# Nanobody replacements against a DUF4625 domain-containing protein

The target, a DUF4625 domain-containing protein from Crocinitomicaceae (possibly one domain of it): MKNIFMFATIALLSTSIVSCNKDKENPTIVVSTPENHTTFKWGEEVHVEATFTDDTELKSYKVFVGDADGNHNHDIGFMEEGTTTETSYEFHEHFMIPDSVASMAYIYFEVTDAEEKTTTEQVMIHFEE

The starting nanobody: QVQLQESGGGLVQAGGSLRLSCAASGSVTSKDSMGWYRQAPGKQREFVAISYGDKLFYAGSVKGRFTISRDNAKNTVYLQMNSLEPEDTAVYYCNVLGNGVQYWGQGTQVTVSA

Residues are numbered sequentially along each chain, without an antibody numbering scheme. All structures here are computed models, and every binding outcome is a prediction from them rather than a measurement.

The target site combines strand residues, including Met104, Tyr106, Tyr108, Gln122, Met124 and His126, with loop residues such as His37, Ala68 and Asp69. The binder's CDR1 and CDR2 loops face the histidines, its CDR3 lies by Gln122 and Met124, and its framework reaches Ala68, Asp69, Met104 and Tyr106.

Each variant carries replacements in the binder and is compared with the parent sequence, the best design up to that point.

## F57W and V101R

What happens with F57W in CDR2 and V101R in CDR3? The pair is predicted to boost binding and becomes the parent sequence. Like Phe57, Trp57 rests against target His37 and His126, and its larger ring may cover them better. Arg101 only grazes target Gln122, as valine does. Binder Gly100 now hydrogen-bonds to Gln122 backbone to backbone, and binder Gln102 gains packing against target Ala68. Neither replacement can be credited separately.

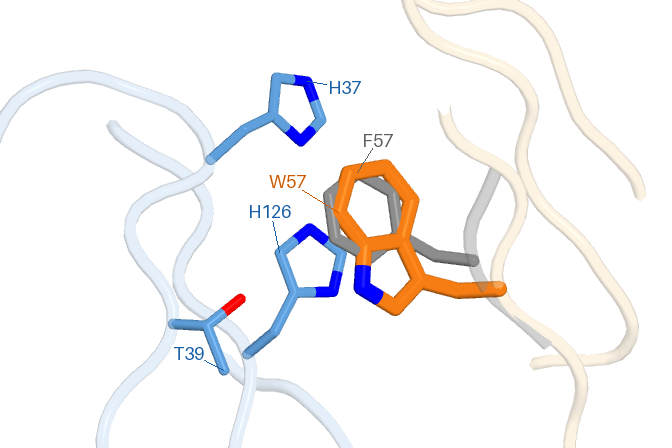
F57W beside target His37, Thr39 and His126, with the old side chain gray, the new one orange and target residues blue. The close-ups each come from a single predicted structure, whose polar contacts are dashed; a bond that most other predictions lack is treated as absent in the text.

## G100A

How does G100A, one added methyl group in CDR3, fare? It scores far below the parent sequence. Ala100 touches target Glu121 but lacks glycine's backbone hydrogen bond to target Gln122. Binder Leu97 gains contact with Gln122, while binder Gln102 loses its packing on target Ala68 and Tyr106 and its hydrogen bond to Tyr108. Glycine may permit a close approach or backbone shape that alanine cannot match.

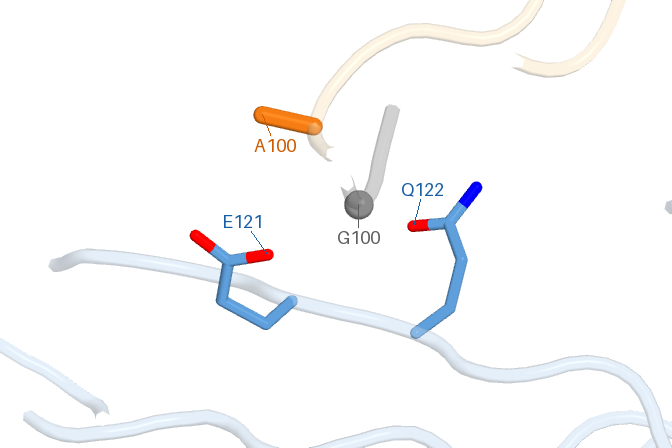
G100A with target Glu121 and Gln122.

## I50R and G100Y

What about I50R in CDR2 together with G100Y? This variant is predicted to diminish binding. Arg50 keeps isoleucine's contact with target Met124, while Tyr100 trades the backbone bond to target Gln122 for packing on Glu121. Binder Gln102 again loses target Ala68 and Tyr108. The resemblance to G100A suggests trouble at position 100, though arginine may contribute.

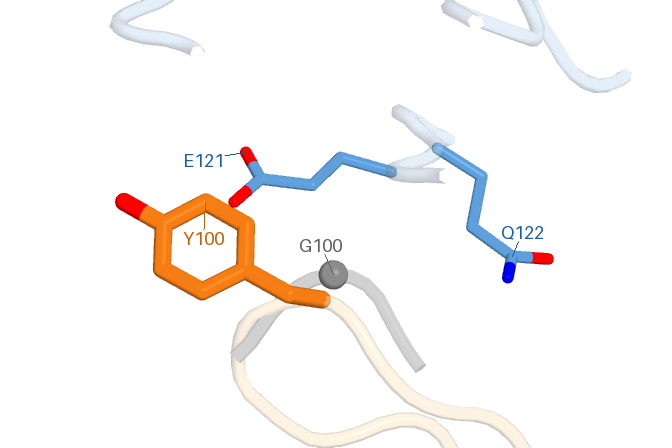
G100Y near target Glu121 and Gln122.

## Y52D

What does Y52D do in CDR2? It is predicted to diminish binding sharply, and the model finds no reliable placement for the binder. Tyr52 lies against target His37 in the parent sequence. A short, charged aspartate probably cannot supply that broad surface and is costly to shield from water.

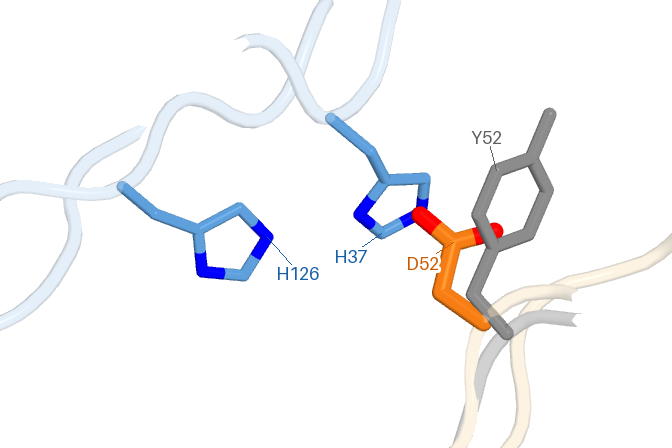
Y52D laid onto the parent's pose, with target His37 and His126.

## W57T and G100H

How do W57T and G100H fare together? They score far below the parent sequence, leaving the binding arrangement uncertain. Threonine removes the ring that covers target His37 and His126, and histidine replaces the glycine that bonds to target Gln122. Either could be responsible.

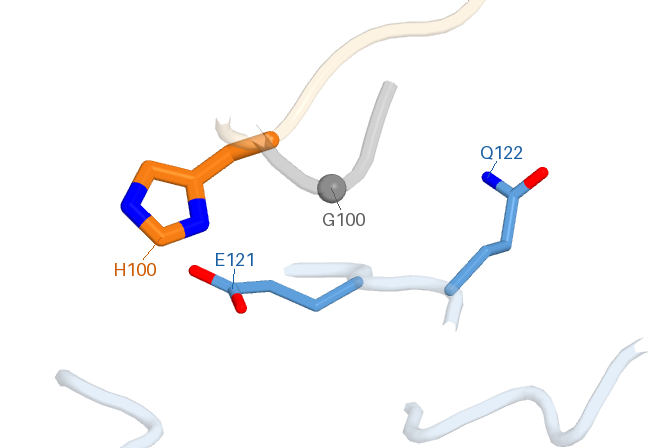
G100H placed on the parent's pose beside target Glu121 and Gln122.

## I50R and L97V

What follows when I50R is paired with L97V in CDR3? Predicted binding falls steeply, and no dependable complex emerges. Binder Ile50 and Leu97 both touch target Met124 in the parent sequence. Introducing a charge on one side while shortening the other may leave this nonpolar side chain poorly covered.

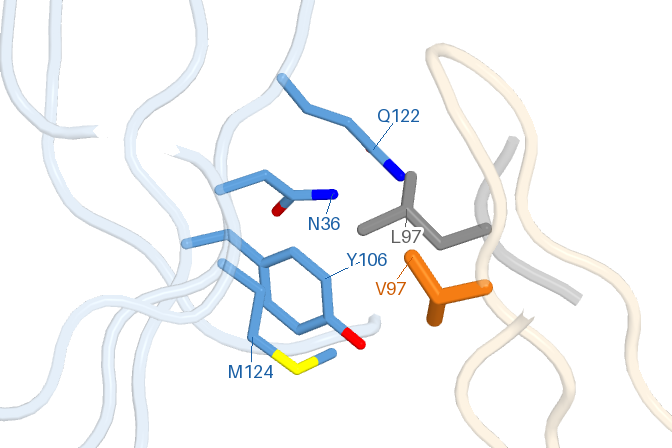
L97V among target Asn36, Tyr106, Gln122 and Met124.

## Y52I and Q102F

What is the effect of Y52I with Q102F in CDR3? The variant scores far below the parent sequence and has no well-defined docking position. Isoleucine removes the ring against target His37. Phenylalanine cannot reproduce the hydrogen bonds from binder Gln102 to target Tyr108, Gln122 and the Ala68 backbone. Both losses are plausible causes.

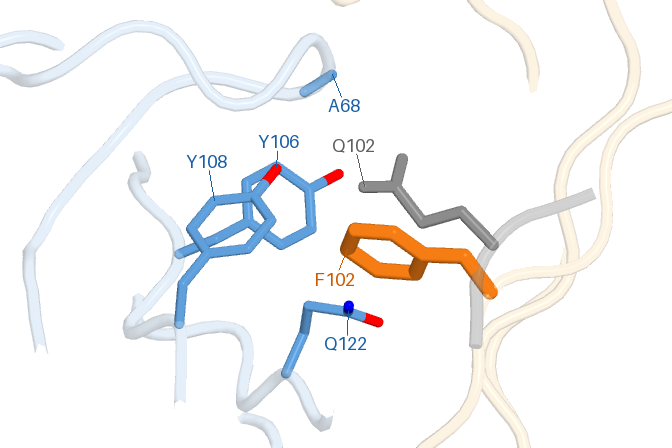
Q102F with target Ala68, Tyr106, Tyr108 and Gln122.

## S33N and W57T

How does S33N in CDR1 combine with W57T? The pair is predicted to diminish binding greatly, with no trustworthy model of the interface. Binder Ser33 touches and hydrogen-bonds to target His37, which binder Trp57 also contacts. Asparagine may be too long for that bond, but the accompanying loss of tryptophan prevents a verdict on it.

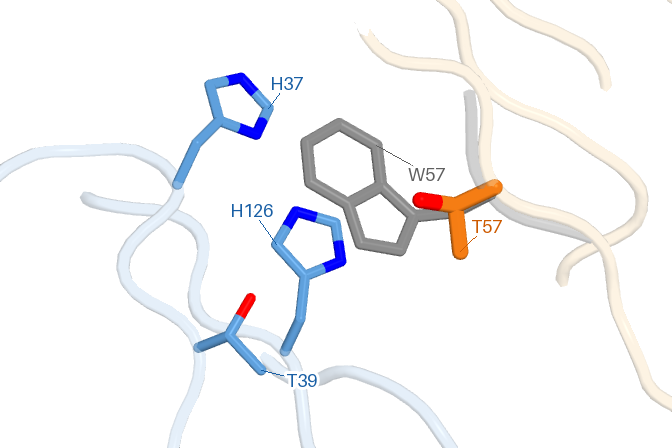
W57T overlaid on the parent's pose, with target His37, Thr39 and His126.

## W57Y and Q102N

What comes of two conservative replacements, W57Y and Q102N? They score far below the parent sequence, and the binder's placement is unresolved. Tyrosine retains a ring for the target histidines, while asparagine retains glutamine's amide on a chain one carbon shorter. Since phenylalanine serves at position 57 in the starting design, lost reach at 102 is the likelier explanation, though it is not isolated.

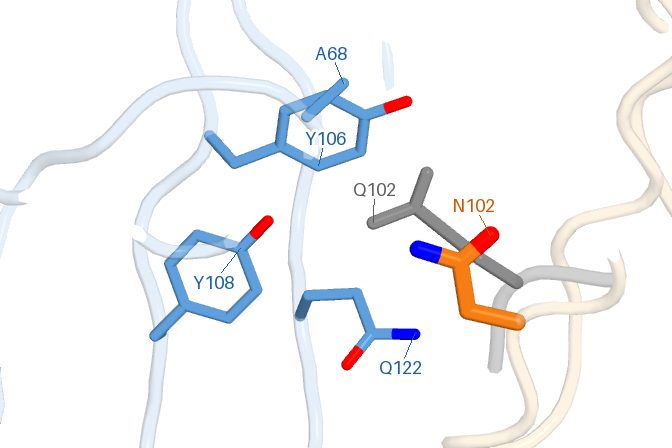
Q102N beside target Ala68, Tyr106, Tyr108 and Gln122.

## Y52T and W57N

What happens with Y52T and W57N, both in CDR2? A large drop in binding is predicted, without a convincing bound arrangement. Two small polar side chains replace two rings, probably stripping much of the cover from target His37 and His126.

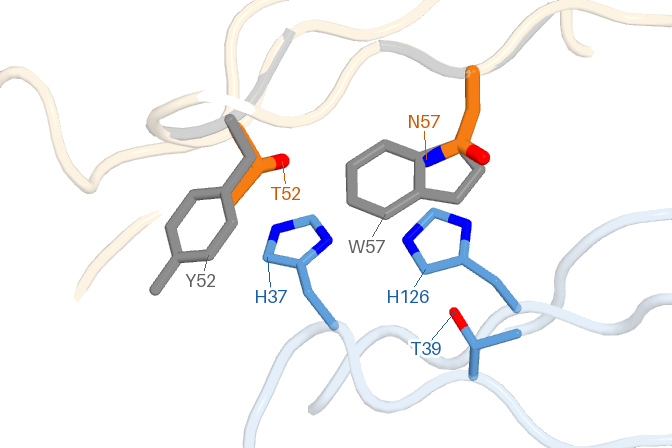
W57N and Y52T laid onto the parent's pose near target His37, Thr39 and His126.

## G100S

How does serine fare at position 100? G100S scores below the parent sequence. Ser100 merely brushes target Thr120, Glu121 and Gln122, and glycine's backbone bond is gone. Binder Leu97 gains contact with Gln122, but binder Gln102 loses its Ala68 packing and its hydrogen bonds to target Tyr108 and Gln122. Even a small polar side chain seems to unsettle CDR3.

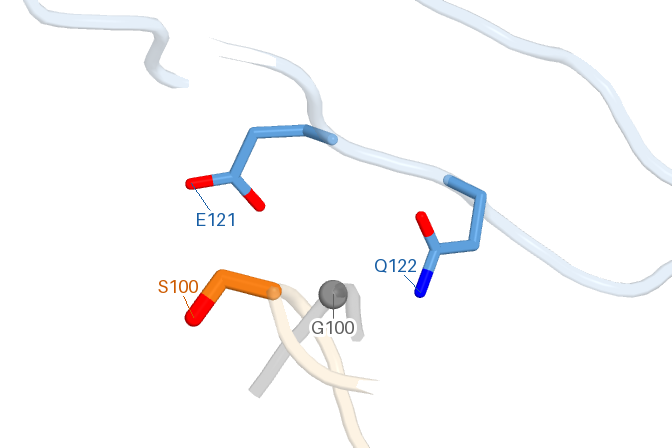
G100S next to target Glu121 and Gln122.

## Y52N and G100T

What do Y52N and G100T do together? They are predicted to diminish binding. Asn52 still touches target His37, while Thr100 meets target Glu121 and gives up the backbone bond to Gln122. Binder Phe47, Ile50 and Leu97 gain contacts with target Met124, His37 and Gln122, respectively, but binder Gln102 loses its Ala68 packing and Gln122 hydrogen bond. The added packing apparently does not compensate.

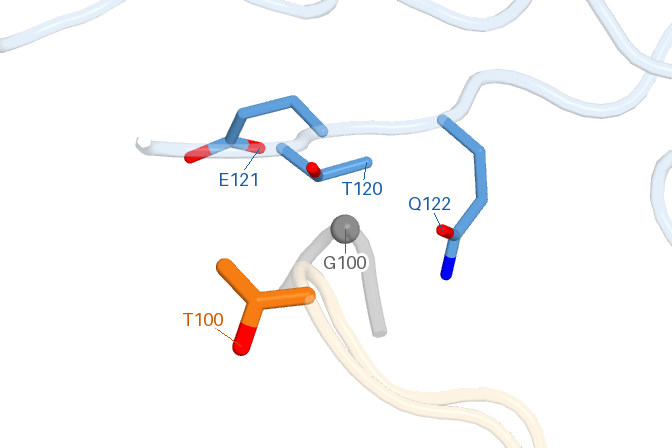
G100T with target Thr120, Glu121 and Gln122.

## Y52F and G53L

What about the CDR2 neighbors Y52F and G53L? This variant scores above the parent sequence and takes its place. Phe52 keeps the ring against target His37, suggesting that tyrosine's hydroxyl is dispensable. Neither glycine nor leucine at 53 makes a steady target contact. Binder Tyr37 gains packing on target Tyr106, while binder Gln102 loses it on target Ala68. These contacts do not clearly explain the gain or assign it to either replacement.

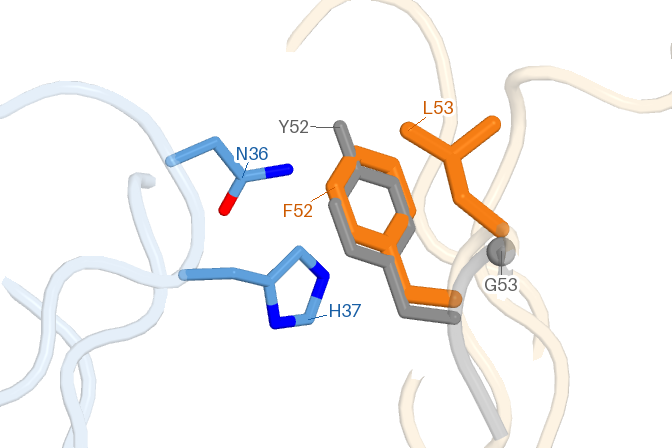
Y52F and G53L near target Asn36 and His37.

## W57R and L97Y

How does the new parent sequence respond to W57R and L97Y? The pair is predicted to diminish binding substantially. Arg57 leaves the target histidines for a salt bridge with target Glu128 and a hydrogen bond to the Phe127 backbone. Tyr97 keeps target Met124, adds packing on Asn36, His37, Tyr106 and Gln122, and hydrogen-bonds to Asn36 and the Gln122 backbone. Binder Gln102 also regains target Ala68.

However, binder Ser33 loses target His37 entirely, and binder Tyr37 loses its hydrogen bond to target Tyr106. The new contacts seem to displace more valuable ones.

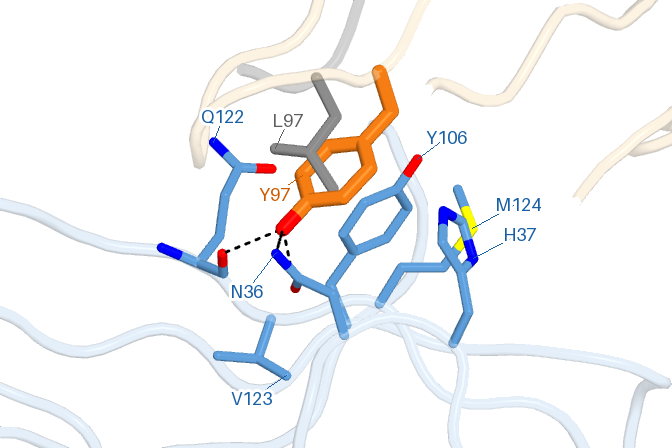
L97Y among target Asn36, His37, Tyr106, Gln122, Val123 and Met124.

## I50Y

What does I50Y do on its own? It is predicted to boost binding and is carried forward. Where Ile50 touches only target Met124, Tyr50 reaches both Met124 and His37. Its ring plausibly joins the methionine patch to the aromatic cover around the histidine.

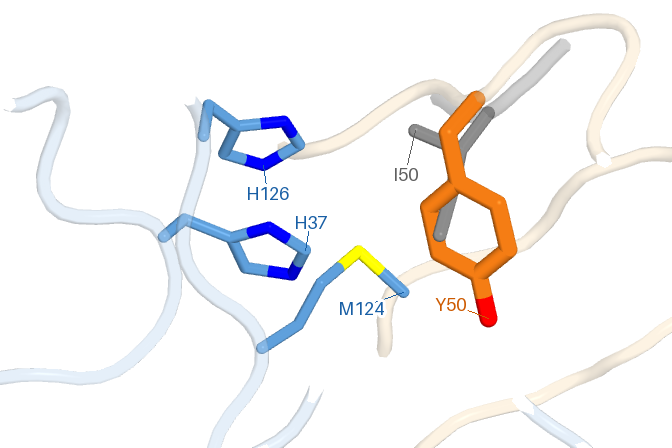
I50Y with target His37, Met124 and His126.

## The resulting design

The best design overall carries I50Y, Y52F, G53L, F57W and V101R. It scores far above the starting nanobody, and its interface is modeled with confidence.

Its sequence: QVQLQESGGGLVQAGGSLRLSCAASGSVTSKDSMGWYRQAPGKQREFVAYSFLDKLWYAGSVKGRFTISRDNAKNTVYLQMNSLEPEDTAVYYCNVLGNGRQYWGQGTQVTVSA

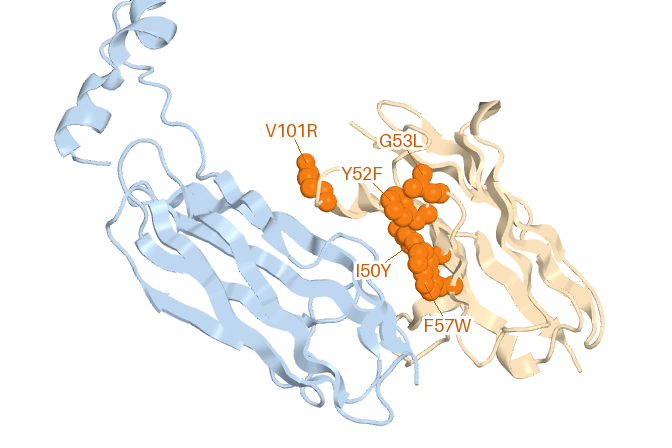
The whole final complex, with the target pale blue, the binder pale orange and side chains that differ from the start as orange spheres.

## What this target wants from a binder

The predictions favor aromatic side chains around target His37: binder Tyr50, which also covers target Met124, Phe52, and Trp57, which also covers target His126. Binder Ser33 adds a hydrogen bond to His37.

In CDR3, they favor nonpolar Leu97 against target Met124, Gly100 for backbone pairing with target Gln122, and Gln102 for hydrogen bonds to target Ala68, Tyr106, Tyr108 and Gln122. The evidence at 33, 97 and 102 comes only from paired replacements.

The framework contacts are retained but untested: binder Tyr37 with target Ala68 and Tyr106, Phe47 with Met104, Trp104 with Ala68, and Arg45 in a salt bridge with Asp69.

The predictions argue against any side chain at binder position 100, against losing the rings at 52 and 57, against shortening or removing the amide side chain at 102, and against adding contacts at the expense of the hydrogen bonds to target His37 and Tyr106.